# Fitting a minibinder to a bacterial response regulator

Target, a bacterial response regulator or one domain of it: MAAMTIDTAAALVLVVDDSADAAESLALVLELEGFRTLTAHDGRSALDRIGQERPDAVLLDLGLPDLDGVEVGRRIRALADGDGILIVALSGHGGQDDLAATRAAGFDAHLVKPVDPGRIVALLGAPRGPAADPGTPIAATWSKTR

Starting binder, 90 residues: QSREEPVAAIKAEVGGISYTVGVREVEGRALVLVAWRDENGKIIVVSVRRESPDETAEELIDELKSKLAEVSENARRFVEEYRDEILEML

Folding the sequences together gives this model.
Amino acid sequence: MAAMTIDTAAALVLVVDDSADAAESLALVLELEGFRTLTAHDGRSALDRIGQERPDAVLLDLGLPDLDGVEVGRRIRALADGDGILIVALSGHGGQDDLAATRAAGFDAHLVKPVDPGRIVALLGAPRGPAADPGTPIAATWSKTR
Amino acid sequence: QSREEPVAAIKAEVGGISYTVGVREVEGRALVLVAWRDENGKIIVVSVRRESPDETAEELIDELKSKLAEVSENARRFVEEYRDEILEML
Repeated sequence: MAAMTIDTAAALVLVVDDSADAAESLALVLELEGFRTLTAHDGRSALDRIGQERPDAVLLDLGLPDLDGVEVGRRIRALADGDGILIVALSGHGGQDDLAATRAAGFDAHLVKPVDPGRIVALLGAPRGPAADPGTPIAATWSKTR
Repeated sequence: QSREEPVAAIKAEVGGISYTVGVREVEGRALVLVAWRDENGKIIVVSVRRESPDETAEELIDELKSKLAEVSENARRFVEEYRDEILEML
């Protein structure tokens, strides 16, 4: 068995989706790629987990049962050091109003389902500082043909 | 709920590729997932969920192997090689 090098600074990713199957599936993929993960299935529990242990990134399904997902993103940004958290919206719609709403709330990216897990991993692994200029791949979202 | 624990998983190489299988319990039903990165760097995930209380763990693993055979013979072989270990996780 080959020895593995463990990255002790592995990024912590919170996956928020009211479908437990979806959240756990994505969490396993992220752990295969070396991330640590937490899951939450509604907006209130997502905010509670962030308060208990600050993630490096949040993958946030907007269709949550208790809170508007855009409002959850706003609340994250209002936290101390909340600007340091990468927030990615996952939604079934990529209309211009939806993209404008997530952008205005301070989301770093908006991906329209279904999303290739490899796309999510690539987005999480991209540098935030040097690649934060206009037009970075993280800021670019997939469009959905209607 | 927080995930304080490491994911219970089996990881091994078959044909030069590392495969991971993990078992979750979702709403009282087993969810089994196999994931790997193929030679082109693409992440592949195949999963099965126990849909019926009458479905045995062995039937679930056989369903997983059948789905894997459509995608990767080496992934199917990985599951067959660690079948007993996967059954113990279930």

The site centers on a target helix where acidic Asp21, Glu24, Glu31 and Glu33 mingle with nonpolar Leu28, Val29 and Leu32. Pro117, Gly118 and Val121 lie nearby. The binder meets this surface with its β-strands and N-terminal loop. All structures and binding effects here come from computation, not measurement.

Each step makes one or more substitutions in the template, the best binder so far, and is judged against it.

## The second strand and its neighbors

Does R24H make binding tighter, looser or the same? Looser, by prediction. On the binder's second strand, Arg24 forms a salt bridge with target Glu24 and lies against Leu28. The variant cannot be placed reliably, perhaps because histidine is shorter and mostly uncharged.

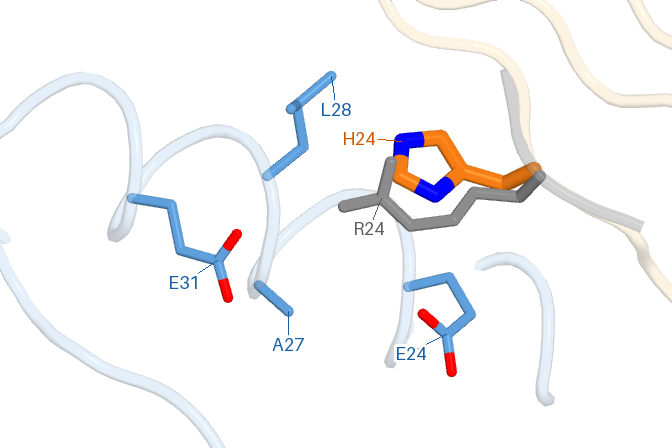
R24H, overlaid on the earlier pose near target Glu24, Leu28 and Glu31, with the old side chain gray, the new one orange and target residues blue. Each close-up shows one of several predicted models, with close polar atoms joined by dashes; the text counts only contacts that most of the models share.

Should E4R, A9Y, V26I and R49F together bind worse than the template? No, they are predicted to bind better. In the binder's loop, Glu4 and Ala9 have no lasting contacts. Arg4 now pairs with target Glu24 and Glu31 and hydrogen-bonds to Thr37 and Thr39, while Tyr9 covers Leu32. Binder position 26 moves from target Ala20 and Asp21 to Glu24. On the fourth strand, Phe49 still touches target Asp21 but gives up the salt bridge.

As the binder resettles, its Arg29 takes over that bridge, its Leu31 meets target Leu28, and its Arg24 hydrogen-bonds to the backbone of target Glu24. Better charge matching and nonpolar cover may both help, but no single substitution can claim the gain. This variant becomes the template.

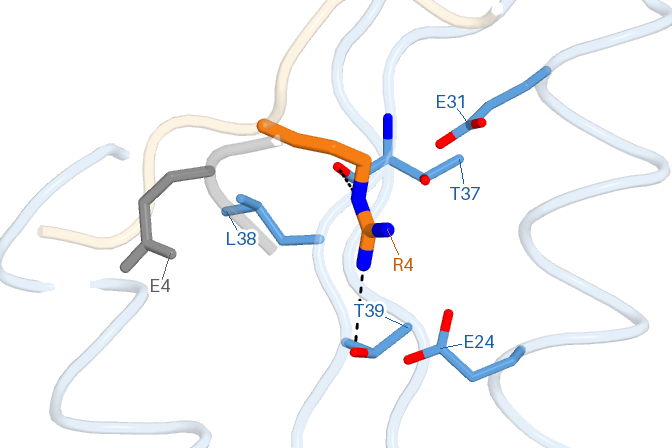
E4R beside target Glu24, Glu31, Thr37 and Thr39.

Is the combination of T20I, R24N, L33F and K67Q an upgrade or a downgrade? A large predicted downgrade. In the template, Thr20 touches target Leu32, Arg24 bridges Glu24 and Glu31, Leu33 rests on Leu28 and Val29, and Lys67 has no regular partner. The variant finds no convincing placement. Lost charge at 24 or crowding at 33 could contribute, but the effects cannot be separated.

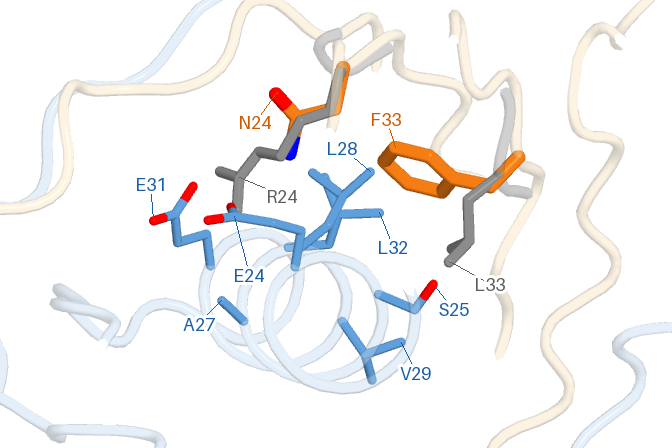
R24N and L33F, overlaid on the earlier pose near target Glu24, Leu28, Val29 and Glu31.

## The binder's helix and sheet

Would K67L hurt the binder's grip? No, predicted binding holds about steady. Neither lysine nor leucine at this position in the binder's helix engages the target. Binder Arg24 loses its hydrogen bond to the target backbone, at no apparent cost. The template keeps Lys67.

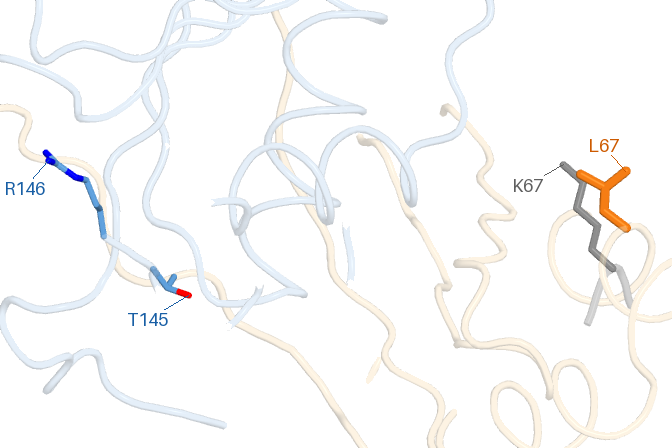
K67L with target Thr145 and Arg146.

What is the verdict on R29K? Much looser, in the model. On the third strand, binder Arg29 pairs with target Asp21, and with lysine the complex becomes uncertain. The charge is unchanged, so the pairing may need arginine's longer reach and broad hydrogen-bonding tip.

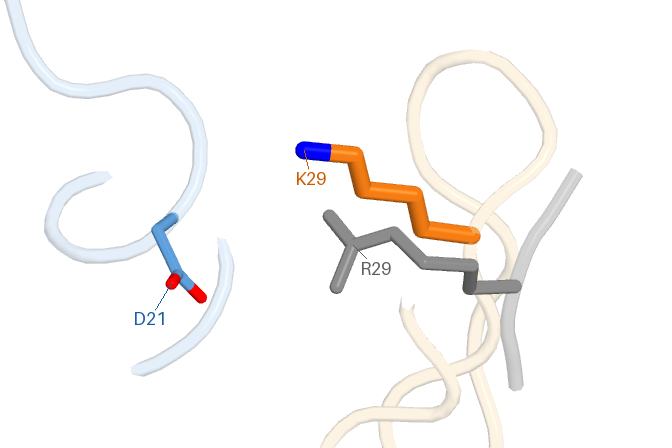
R29K beside target Asp21.

Should we expect V46R to bind worse than the template? Yes, it is computed to be worse. Binder position 46, on the fourth strand, makes no persistent contact as valine or arginine, so the contacts leave the loss unexplained.

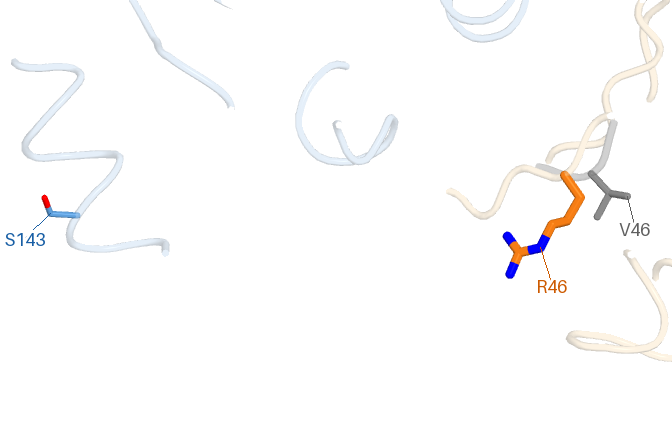
V46R with target Ser143.

Do V7A, L31M, K42A and V46Q add up to an upgrade or a downgrade? A predicted downgrade. Binder Val7 leans on target Leu28 and Glu31, whereas Ala7 offers only a backbone hydrogen bond to Glu31. Met31 keeps leucine's contacts with target Ser25 and Leu28. Ala42 loses a faint touch on target Asp116, and position 46 stays disengaged. The binder also moves, breaking the links from its Arg4 to target Glu31 and Thr39. A less securely held loop may be the cause, though no substitution is isolated.

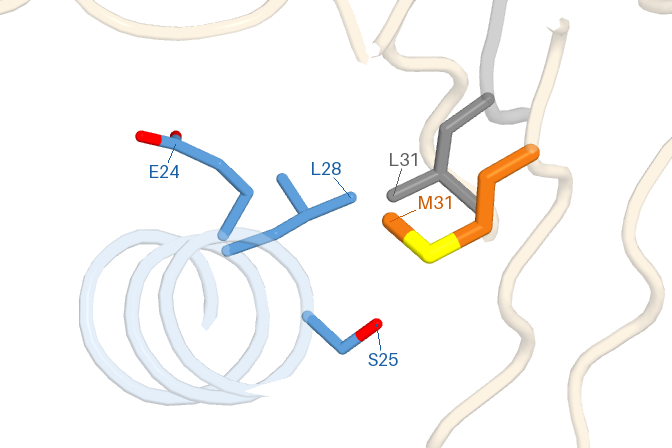
L31M beside target Glu24, Ser25 and Leu28.

Would E63W weaken the grip? Yes, according to the prediction. Neither glutamate nor tryptophan at this spot in the binder's helix holds on to the target, and the contacts offer no reason for the decline.

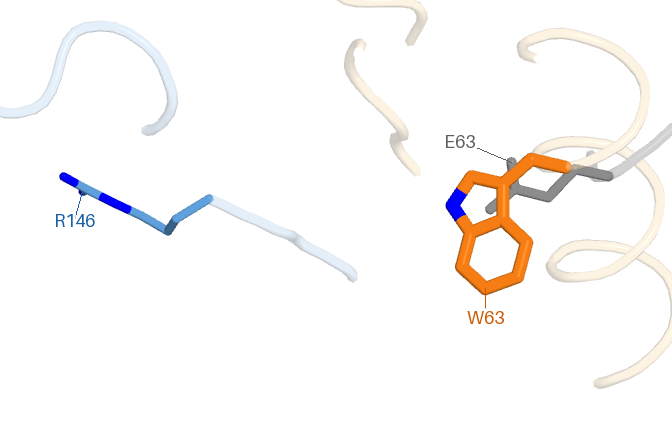
E63W with target Arg146.

## Around target Leu28 and Leu32

Is binding with Y9F tighter, looser or the same? About the same, as modelled. Phenylalanine covers target Leu32 as tyrosine does, although the binder moves and its Arg24 loses the hydrogen bond to the target backbone. The hydroxyl seems dispensable. The template keeps Tyr9.

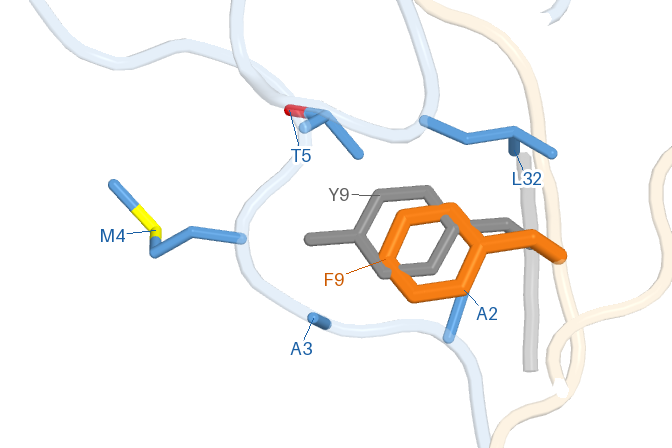
Y9F near target Met4 and Leu32.

Should a variant with R4D, Y9S, R24Y and E51T bind worse than the template? No, it is expected to bind about as well, but in a different orientation. Binder Asp4 abandons arginine's partners to touch target Leu38 and pair with target Arg49. Ser9 leaves target Leu32, Tyr24 touches Glu24 without a salt bridge, and loop position 51 stays out of contact. The new arrangement may offset the losses, so these substitutions need not be harmless singly. None is carried forward.

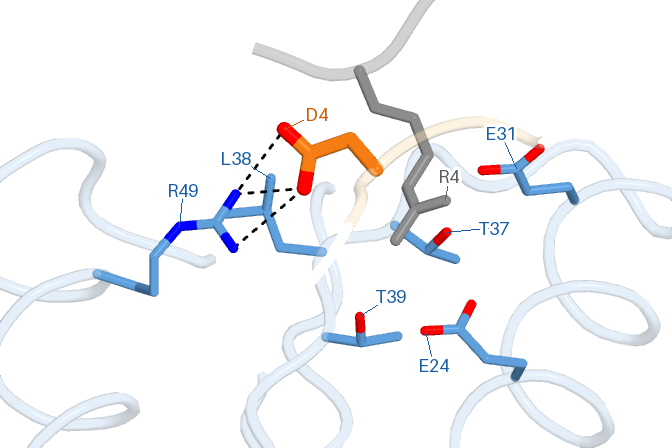
R4D among target Glu24, Glu31, Leu38 and Arg49.

Is Y9Q an upgrade or a downgrade? A computed downgrade. Binder Tyr9 covers target Leu32, and the glutamine variant has no dependable placement. Since phenylalanine serves and serine appears only in a rearranged complex, the template's orientation probably favors a nonpolar ring here.

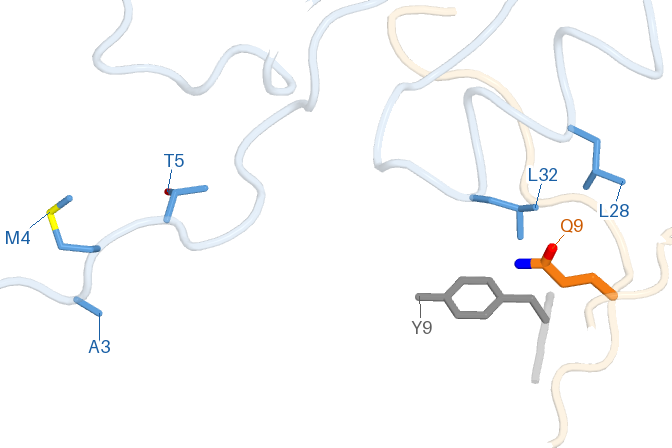
Y9Q near target Met4, Leu28 and Leu32.

Would L31H hurt the grip? Yes, predicted binding falls sharply. On the third strand, binder Leu31 sits against target Ser25 and Leu28. Methionine preserves those contacts, but histidine leaves the whole complex in doubt. A rigid polar ring probably suits this spot less than a pliable nonpolar chain does.

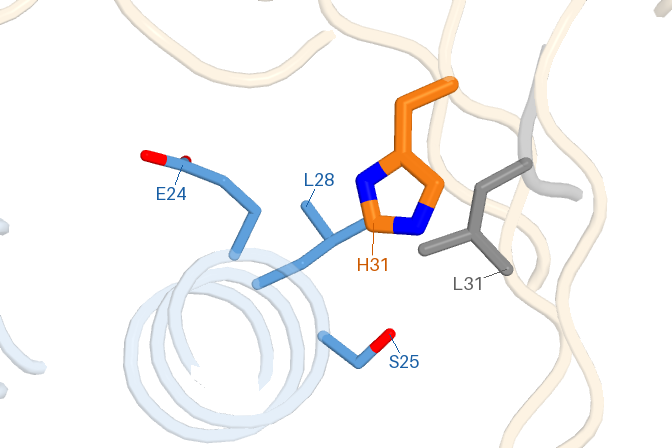
L31H beside target Glu24, Ser25 and Leu28.

## The third and fourth strands

Does K42M tighten binding, loosen it or leave it alone? It loosens it, by prediction. Binder Lys42 only grazes target Asp116. Methionine makes fuller contact, while binder Arg24 loses its hydrogen bond to the target backbone. Removing a positive charge near an aspartate may cost more than the added contact returns.

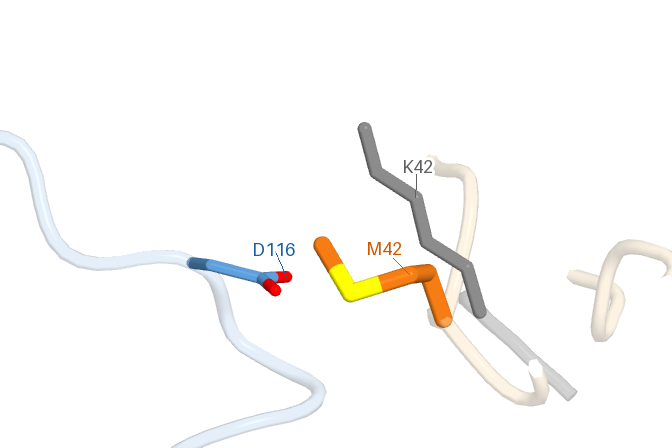
K42M beside target Asp116.

Should V46L bind worse than the template? Yes, far worse in the model, with no trustworthy placement. Binder Val46 has no regular target partner, so contacts cannot explain this. Arginine also fares poorly here, as does the combination containing glutamine. Valine's small, β-branched side chain may support the strand itself.

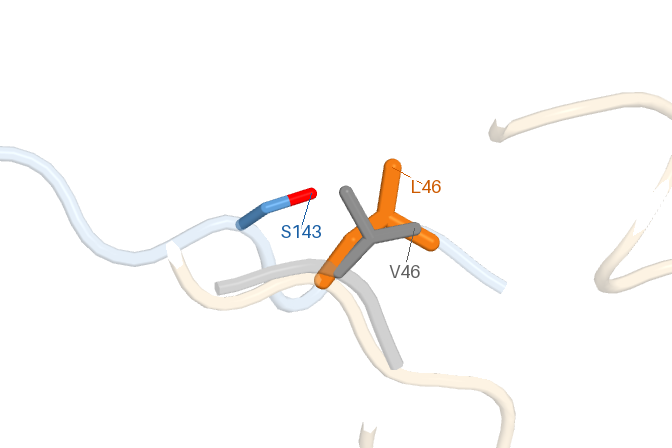
V46L, overlaid on the earlier pose near target Ser143.

For binding, is I43L an upgrade or a downgrade? A predicted upgrade. On the binder's fourth strand, both residues touch target Glu33, Pro117 and Gly118. The contacts do not reveal the gain, though moving the branch outward may improve the fit. Binder Arg24 again loses its hydrogen bond to the target backbone, which therefore looks optional. Leu43 joins the template.

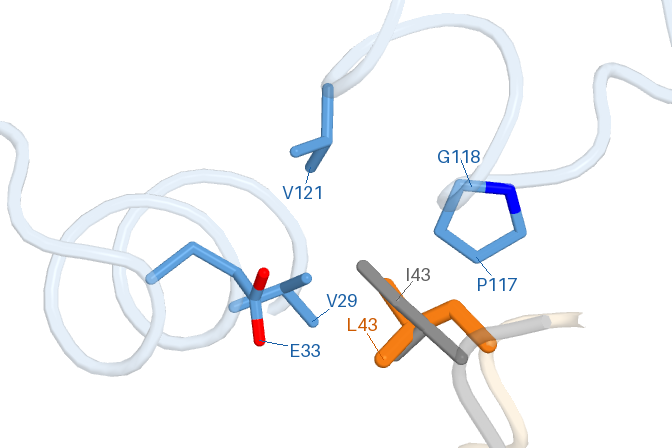
I43L among target Val29, Glu33, Pro117, Gly118 and Val121.

Would S2P, Y9K, E25R and V45A together hurt the grip? Yes, severely by prediction, and the binder's position becomes unclear. In the template, Ser2 brushes target Leu38, Tyr9 lies against Met4 and Leu32, Glu25 has no lasting partner, and Val45 meets Val29. Losing nonpolar cover at 9 and 45 is a plausible cause, but neither substitution is tested alone.

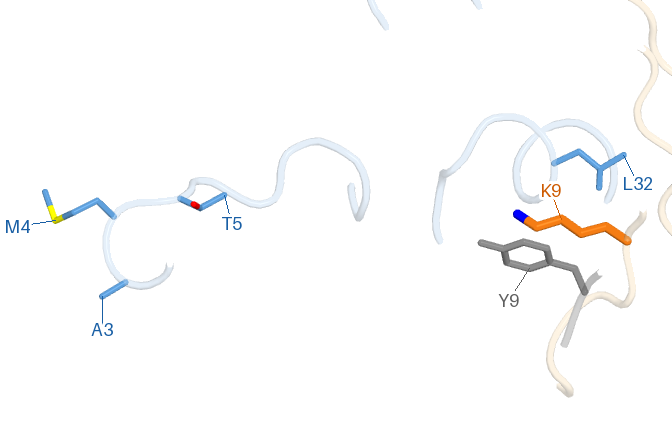
Y9K near target Met4 and Leu32.

What is the verdict on A35L? Tighter, as computed. On the binder's third strand, Ala35 makes no sustained contact, whereas leucine reaches target Val29, Leu32 and Glu33. It probably fills a gap over the nonpolar face of the helix. Leu35 joins the template.

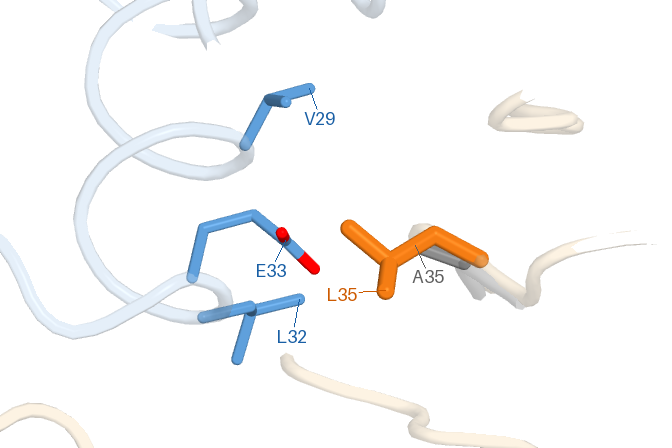
A35L beside target Val29, Leu32 and Glu33.

## The binder's N-terminus

Should S2P alone bind worse than the template? No, it is predicted to bind about the same. Proline drops serine's light contact with target Leu38, while the binder moves and its Gln1 comes to rest against target Arg49. The template keeps Ser2.

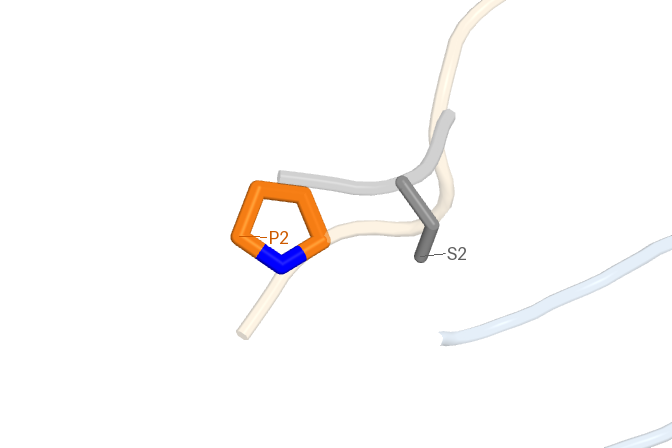
S2P, with the old binder overlaid on the new pose and no target residue close enough to draw.

Is S2A an upgrade or a downgrade? Neither; the model makes it a sideways move. Alanine also lets go of target Leu38, suggesting that this contact matters little. The template is unchanged.

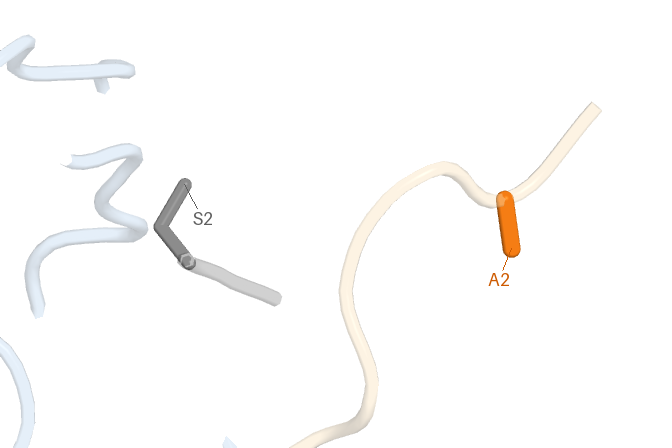
S2A, with the old binder overlaid on the new pose and no target residue near enough to show.

## What this target wants

The best design carries E4R, A9Y, V26I, A35L, I43L and R49F. It is predicted to bind far better than the starting binder, with a confidently modelled interface.

Its sequence: QSRREPVAYIKAEVGGISYTVGVREIEGRALVLVLWRDENGKLIVVSVFRESPDETAEELIDELKSKLAEVSENARRFVEEYRDEILEML

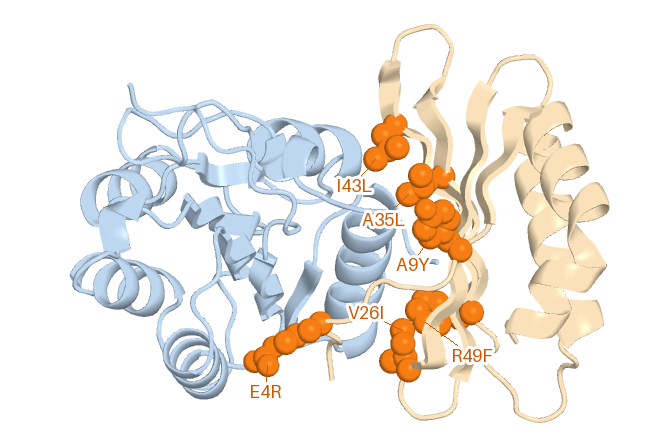
The final complex, with the target pale blue, the binder pale orange and side chains that differ from the start as orange spheres.

The predictions favor a nonpolar center. Binder Leu31, Leu33, Leu35 and Val45 cover target Leu28, Val29 and Leu32, with Val7, Thr20 and an aromatic ring at 9 also meeting Leu32. Leucine is preferred at binder position 43, against target Glu33 and Gly118. Binder Ile26 and Phe49 rest on the end of the helix bearing Ala20, Asp21 and Glu24.

Around that center, the predictions favor arginines facing the target's acids: binder Arg24 with Glu24 and Glu31, Arg29 with Asp21, and Arg37 with Glu33. Binder Arg4 arrives in an improved design but has no steady contact in the final model, so its role is uncertain. Binder Gln1 hydrogen-bonds to target Arg49, while binder Glu51 sits near the like-charged target Asp21, a possible weakness.

In this orientation, the predictions argue against polar replacements at binder positions 9 and 31, shortening Arg24, and even lysine for Arg29. They also favor keeping Lys42, Val46 and Glu63, despite little or no contact with the target. Positions 2 and 67 tolerate the substitutions tested on their own.